The target was a fibronectin type-III domain of human interleukin-12 receptor subunit beta-1.

Target sequence: TPHHVSVKNHSLDSVSVDWAPSLLSTCPGVLKEYVVRCRDEDSKQVSEHPVQPTETQVTLSGLRAGVAYTVQVRADTAWLRGVWSQPQRFSIEVQ

Starting antibody Fv, with heavy (HC) and light (LC) chains each numbered sequentially: VH: EVQLVQSGAEVKKPGSSVKVSCKASGYTFTDYDISWVRQAPGQGLEWMGEILFFVDYAYYAQKFQGRVTITADESTSTAYMELSSLRSEDTAVYYCARDGTTGSTALAYWGQGTLVTVSS VL: NFMLTQPHSVSESPGKTVTISCTRSSGSIRSLGVQWYQQRPGSAPTTVIYRYSERPSGVPDRFSGSIDSSSNSASLTISGLKTEDEADYYCQSTPSINFEAVFGGGTKLTVL

In silico complex, binder last:
Amino acid sequence: TPHHVSVKNHSLDSVSVDWAPSLLSTCPGVLKEYVVRCRDEDSKQVSEHPVQPTETQVTLSGLRAGVAYTVQVRADTAWLRGVWSQPQRFSIEVQ
Amino acid sequence: EVQLVQSGAEVKKPGSSVKVSCKASGYTFTDYDISWVRQAPGQGLEWMGEILFFVDYAYYAQKFQGRVTITADESTSTAYMELSSLRSEDTAVYYCARDGTTGSTALAYWGQGTLVTVSS
Amino acid sequence: NFMLTQPHSVSESPGKTVTISCTRSSGSIRSLGVQWYQQRPGSAPTTVIYRYSERPSGVPDRFSGSIDSSSNSASLTISGLKTEDEADYYCQSTPSINFEAVFGGGTKLTVL
Repeated sequence: TPHHVSVKNHSLDSVSVDWAPSLLSTCPGVLKEYVVRCRDEDSKQVSEHPVQPTETQVTLSGLRAGVAYTVQVRADTAWLRGVWSQPQRFSIEVQ
Repeated sequence: EVQLVQSGAEVKKPGSSVKVSCKASGYTFTDYDISWVRQAPGQGLEWMGEILFFVDYAYYAQKFQGRVTITADESTSTAYMELSSLRSEDTAVYYCARDGTTGSTALAYWGQGTLVTVSS
Repeated sequence: NFMLTQPHSVSESPGKTVTISCTRSSGSIRSLGVQWYQQRPGSAPTTVIYRYSERPSGVPDRFSGSIDSSSNSASLTISGLKTEDEADYYCQSTPSINFEAVFGGGTKLTVL
């Protein structure tokens, strides 16, 4: 399970999400991918973003200012889906 | 039609706990989040906490951290709020409320309220 | 956290217009929307304004909401007052730091 998920502002409509590498990343070929999911808490729309197993960061774009979001990260192998991280809530400040 | 039906009034002694239920109907229970709000007699509204079903996680107002537990049972479409170590100041009407499709901070549908009276 | 300050009571005659203010003590009033709730005696609250100025279906267009960033406040305006508008009104704002919703102290509207 990915941990130390953090969210930082990137632009007026985007954020950078980063996390500590899964221990599976130390075993060649075991980690298939990370999946980042983000829920717009107003519209209830969910997006999922697969991320290469060598990466621990993704930029989420097209976000609306003044809206709450919840983000989680999961590490998957070829045969098992991992457990979602503890959720992180964030918003982009209205200018 | 969205409905939130709460359990009946309760009378409790100081130091005890109360668990209020909130049965939802008219929508897919896990698509929306449930908040709990209380109102002491003659007073205003006070947010206690919420459960976000999509991530299966509950958040609590700092004032109530450690005394309140918010849970749910998907099979019965019922949310619960349990408040422990009751004091006379906890006498209030307790409401559950569901958010709306246009704002997670907006409480679009409200239960009828449950009066909890704490007296010795 | 912060406080939302509302007048304790307001009164006005039928057919007239009333404005109820809601001032946020710290952090921006623009953070995560402002909602307004109407509560008649003995009843659960109902939403009359969400997200600053939006009306739920079924709420008359004589209810309107606005914000003023310079005074860090929100306002509920009710025009064409009817006796059925007599109720308590609460504003609500949510801080972006911890997402703990805050309600104003409430305003009793009397329609004379």

Every structure and every effect on binding here was a presumably reasonable computational guess, and none was measured.

The first step, HC T101Y in CDR-H3, ranked far worse than the start, which remained the template. The threonine had only grazed target D42 and S43, and the tyrosine found no lasting partner. The antibody shifted, breaking the salt bridges from HC D33 to target R39 and K44 and from HC D99 to K44. Perhaps the bulky ring did not fit the original arrangement.

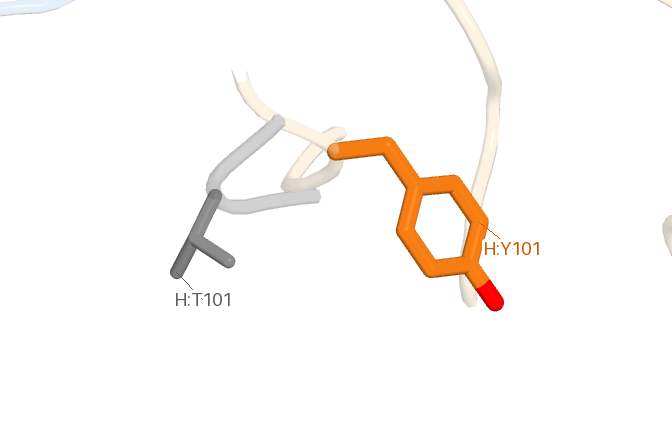
HC T101Y, with the old binder laid onto the new pose, the old side chain gray and the new one orange; target residues, blue in close-ups, are too distant to appear. The close-ups each come from a single predicted structure, whose polar contacts are dashed; only those that persist from model to model count as bonds in the text.

Next, LC R51H in CDR-L2 left the ranking about where it was and was not kept. The arginine's salt bridge to target D42 vanished with no steady replacement, suggesting that this charge pair contributed little.

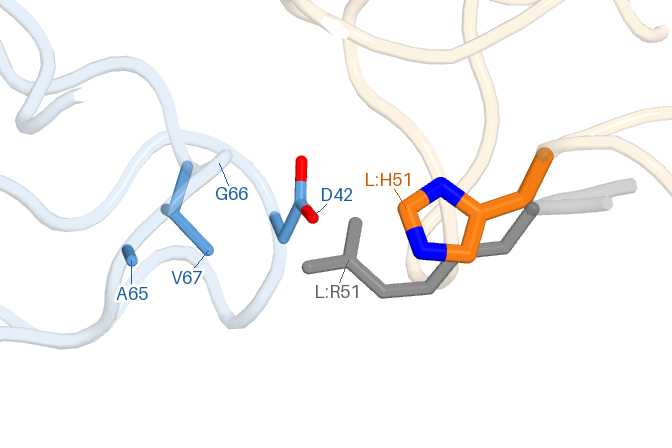
LC R51H, with target D42, A65, G66 and V67.

HC G103S, in CDR-H3, outperformed the template in silico and replaced it. The glycine had brushed target E41 and D42, while the serine brushed only D42. Nearby, HC G100 gained a backbone hydrogen bond to target K44, and HC D33 lost its salt bridges to target R39 and K44. Serine is less flexible than glycine, so it may have helped by settling the loop.

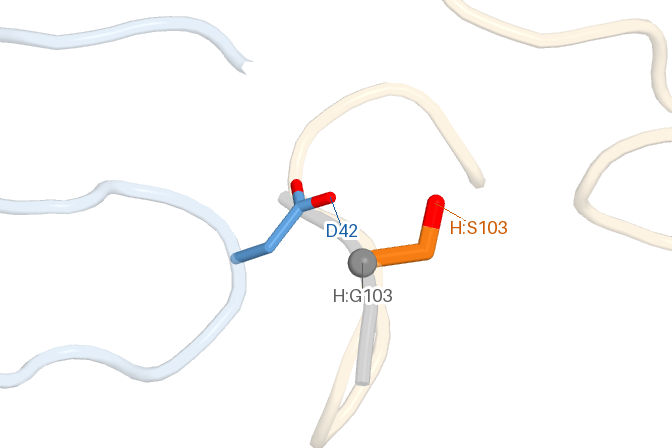
HC G103S beside target D42.

The fourth step combined HC Y57T in CDR-H2 with HC T101P, T102D and T105S in CDR-H3. It ranked about level, so the template stood. HC T57 still lay against target P87 but lacked the tyrosine's hydrogen bond and packing with Q86. The new CDR-H3 residues made only glancing contact around target D42 and K44.

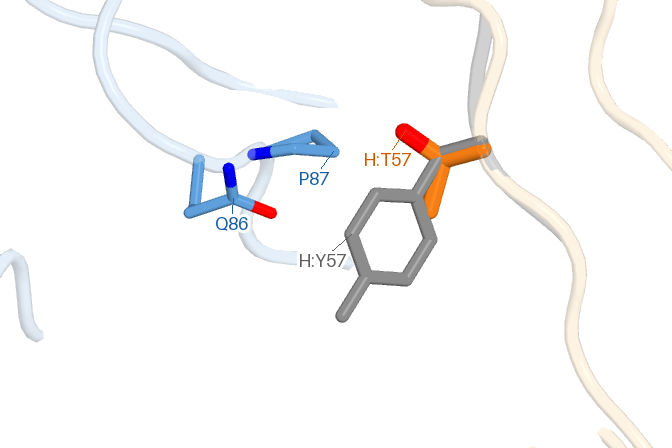
HC Y57T, with target Q86 and P87.

With LC S31N in CDR-L1, predicted binding hardly changed, and the serine stayed. It had skimmed target G66, whereas the asparagine rested against E93. LC R30 gained contacts with target V94 and Q95, but HC Y57 lost its hydrogen bond to target Q86 and LC L32 left target G66. The gains and losses may have cancelled.

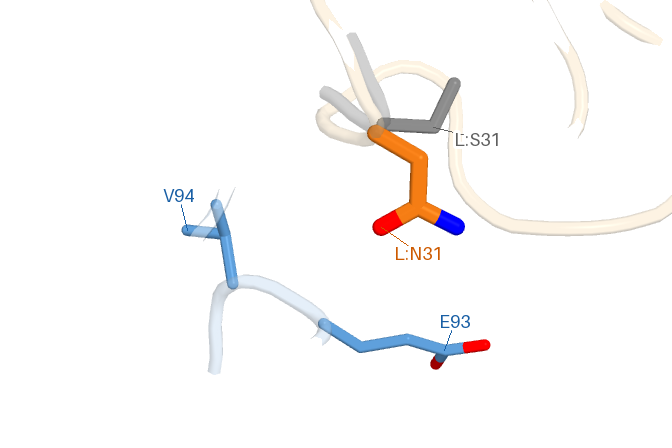
LC S31N near target E93 and V94.

HC T102D, now alone, performed much like the template in silico and was set aside. Either side chain only just reached target D42, which may be why the added negative charge carried no apparent penalty.

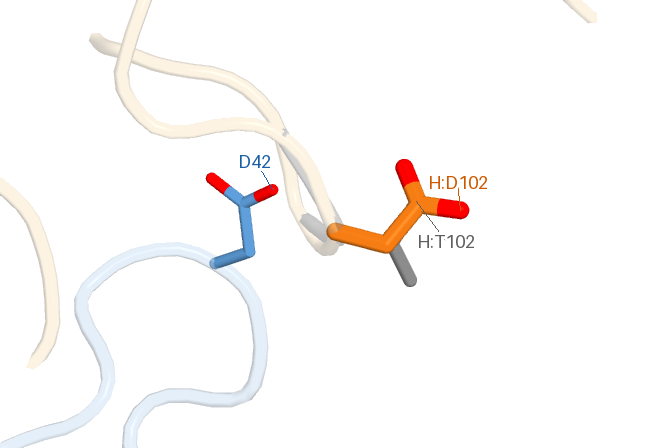
HC T102D beside target D42.

The seventh step, HC F54E in CDR-H2, was predicted to bind far more weakly and was discarded. The phenylalanine had lain against target R37, R39 and V46. The glutamate formed salt bridges with target R39 and K44, but the antibody shifted, losing the HC D31 backbone hydrogen bond to R39 and the HC Y32 contact with K44. Despite its positive charge, this patch seemed to prefer an aromatic ring, which can cover both valine and the flat faces of arginines.

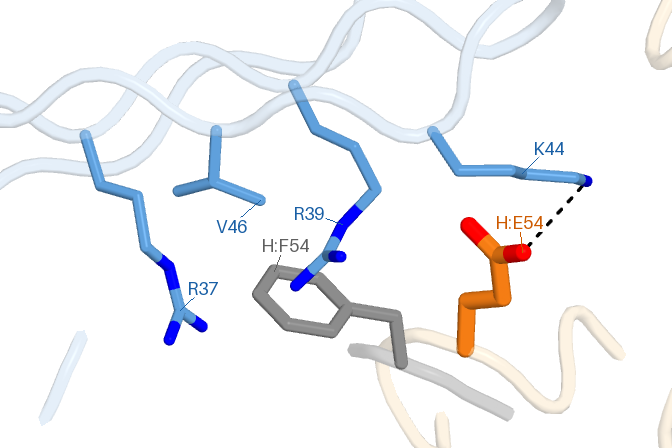
HC F54E among target R37, R39, K44 and V46.

Then HC Y57T, G100H and T102D came together with LC Y52F, ranking about the same and leaving the template in place. HC position 57 again gave up target Q86, and HC H100 lacked the glycine's backbone hydrogen bond to target K44. LC position 52 had no stable contact either way. New contacts from LC R30 and L32, to target V94 and S91 respectively, may have compensated.

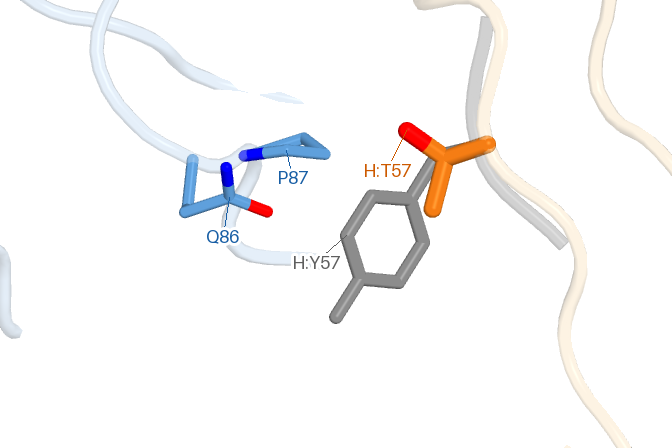
HC Y57T in this combination, with target Q86 and P87.

The ninth step joined HC D33N and T102D with LC S31Q and S53N. It ranked slightly better, and all four entered the template. In CDR-H1, HC D33 had sat near the similarly charged target E41, and the neutral asparagine formed a hydrogen bond with that residue instead. The other substitutions touched the target faintly or not at all. Relief of repulsion was thus a plausible explanation, although HC D33N was never tested alone.

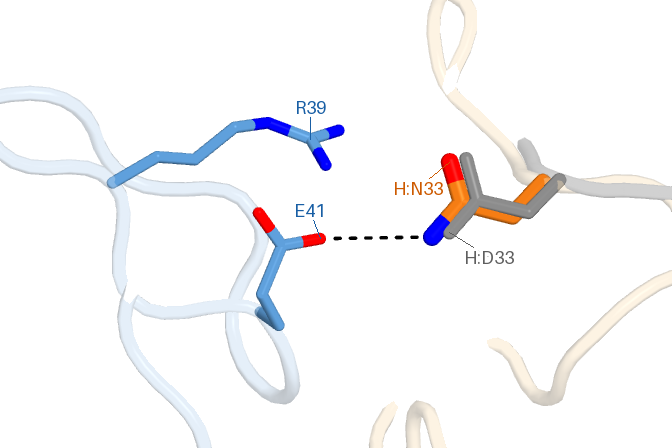
HC D33N, with target R39 and E41.

HC F53L, in CDR-H2, was predicted to bind slightly more tightly and was carried forward. Neither residue held a lasting contact with the target, so the contacts did not explain the gain.

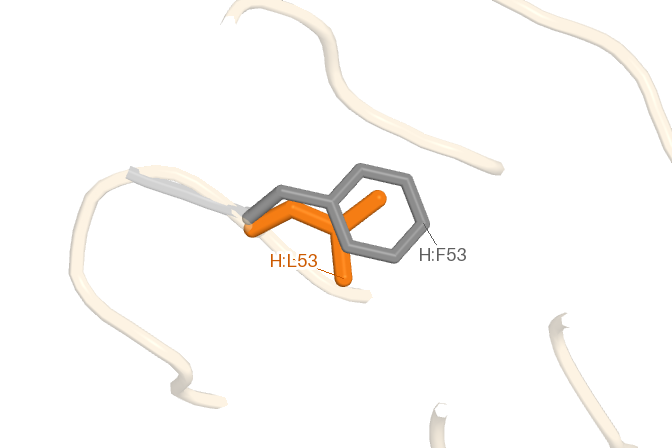
HC F53L, with no target residue near enough to draw.

The next step paired HC T30N and T101D with the reversions LC Q31S and N53S. The ranking scarcely moved, and the template was retained. HC position 30 and LC position 53 stayed off the target, while the other two remained at its fringe. LC R51 lost its salt bridge to target D42, again without evident cost.

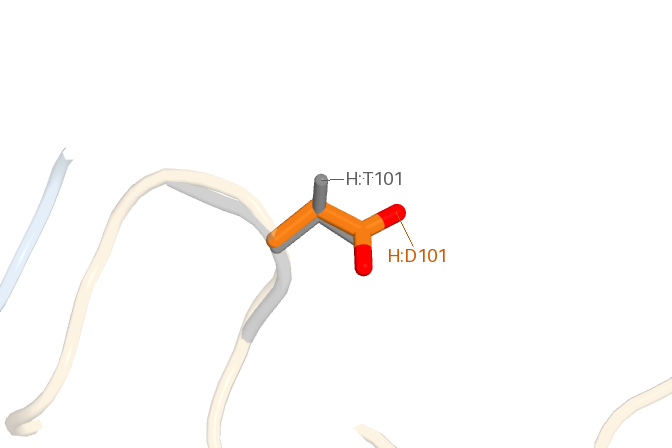
HC T101D, with no target residue close enough to show.

On its own, HC Y57T ranked about level with the template and was not adopted. The threonine kept contact with target P87 while losing Q86, and HC V55 came away from target T70. This isolated substitution suggested that the tyrosine's hydrogen bond was dispensable.

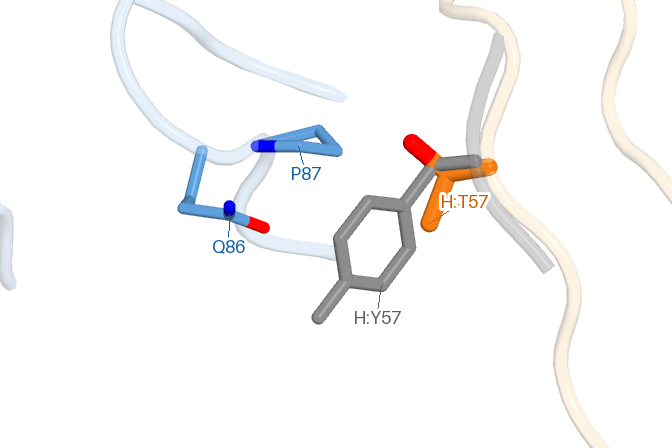
HC Y57T alone, with target Q86 and P87.

LC S96T, in CDR-L3, made no appreciable difference in silico, so the template kept its serine. Both small hydroxyl side chains merely grazed target S91, and LC R30 lost its hydrogen bond to the backbone of target Q95.

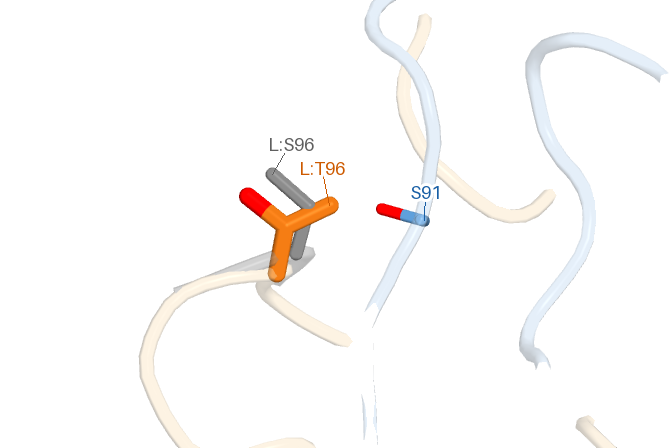
LC S96T beside target S91.

The fourteenth step, HC L52Q, F54N and G100W with LC S96Y, underperformed in silico and was dropped. HC Q52 traded the leucine's contact with target R89 for hydrogen bonds to E41 and T70. HC N54 kept target R39 but lost R37 and V46. HC W100 preserved the backbone hydrogen bond to target K44, and LC Y96 packed and hydrogen-bonded with target E93, where the serine had only skimmed S91. Lost CDR-H2 packing may have outweighed the new polar contacts, but no single substitution could be blamed.

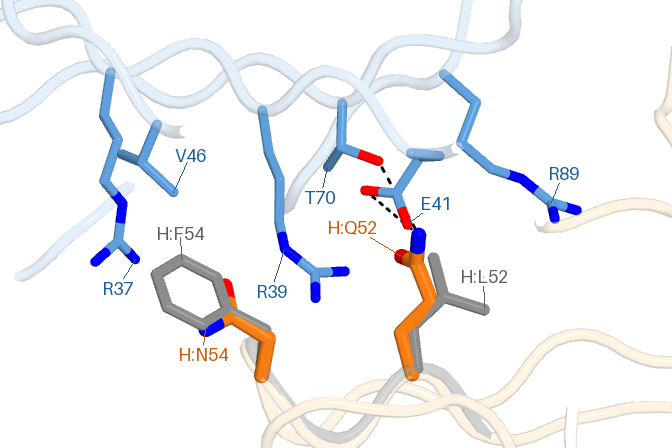
HC F54N and L52Q, with target R37, R39, E41, V46, T70 and R89.

The best design overall was the template from the tenth step, which ranked far better than the start. It carried HC D33N, F53L, T102D and G103S, together with LC S31Q and S53N.

Final sequence: VH: EVQLVQSGAEVKKPGSSVKVSCKASGYTFTDYNISWVRQAPGQGLEWMGEILLFVDYAYYAQKFQGRVTITADESTSTAYMELSSLRSEDTAVYYCARDGTDSSTALAYWGQGTLVTVSS VL: NFMLTQPHSVSESPGKTVTISCTRSSGSIRQLGVQWYQQRPGSAPTTVIYRYNERPSGVPDRFSGSIDSSSNSASLTISGLKTEDEADYYCQSTPSINFEAVFGGGTKLTVL

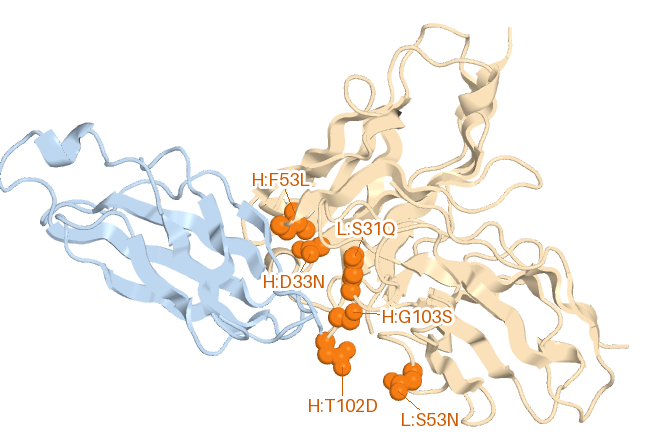
The final complex, with the target pale blue, the binder pale orange and the side chains that differ from the start as orange spheres.

So what did this target want from a binder? The predictions favored an aromatic ring at HC 54, lying across target R37, R39 and V46. The confidently modelled final interface also placed hydrophobic or aromatic side chains elsewhere: HC L52 and Y59 against target R89, HC V55 against target T70, Q72 and P87, and LC F99 against target A68, R89 and F90. Acidic HC E50 and D99 paired with target R89 and K44 respectively. HC D31 and G100 made backbone hydrogen bonds to target R39 and K44, and the small, polar HC S104 bonded to target D42. Most of these positions were never varied, so their roles rested on the modelled structure.

The predictions also favored serine over glycine at HC 103, leucine slightly over phenylalanine at HC 53, and possibly a neutral amide at HC 33, near target E41. They tolerated losing the LC R51 salt bridge or the HC Y57 hydrogen bond. What they argued against was a bulky ring at HC 101, and exchanging the ring at HC 54 for an acidic side chain, however well its charge seemed to match the target.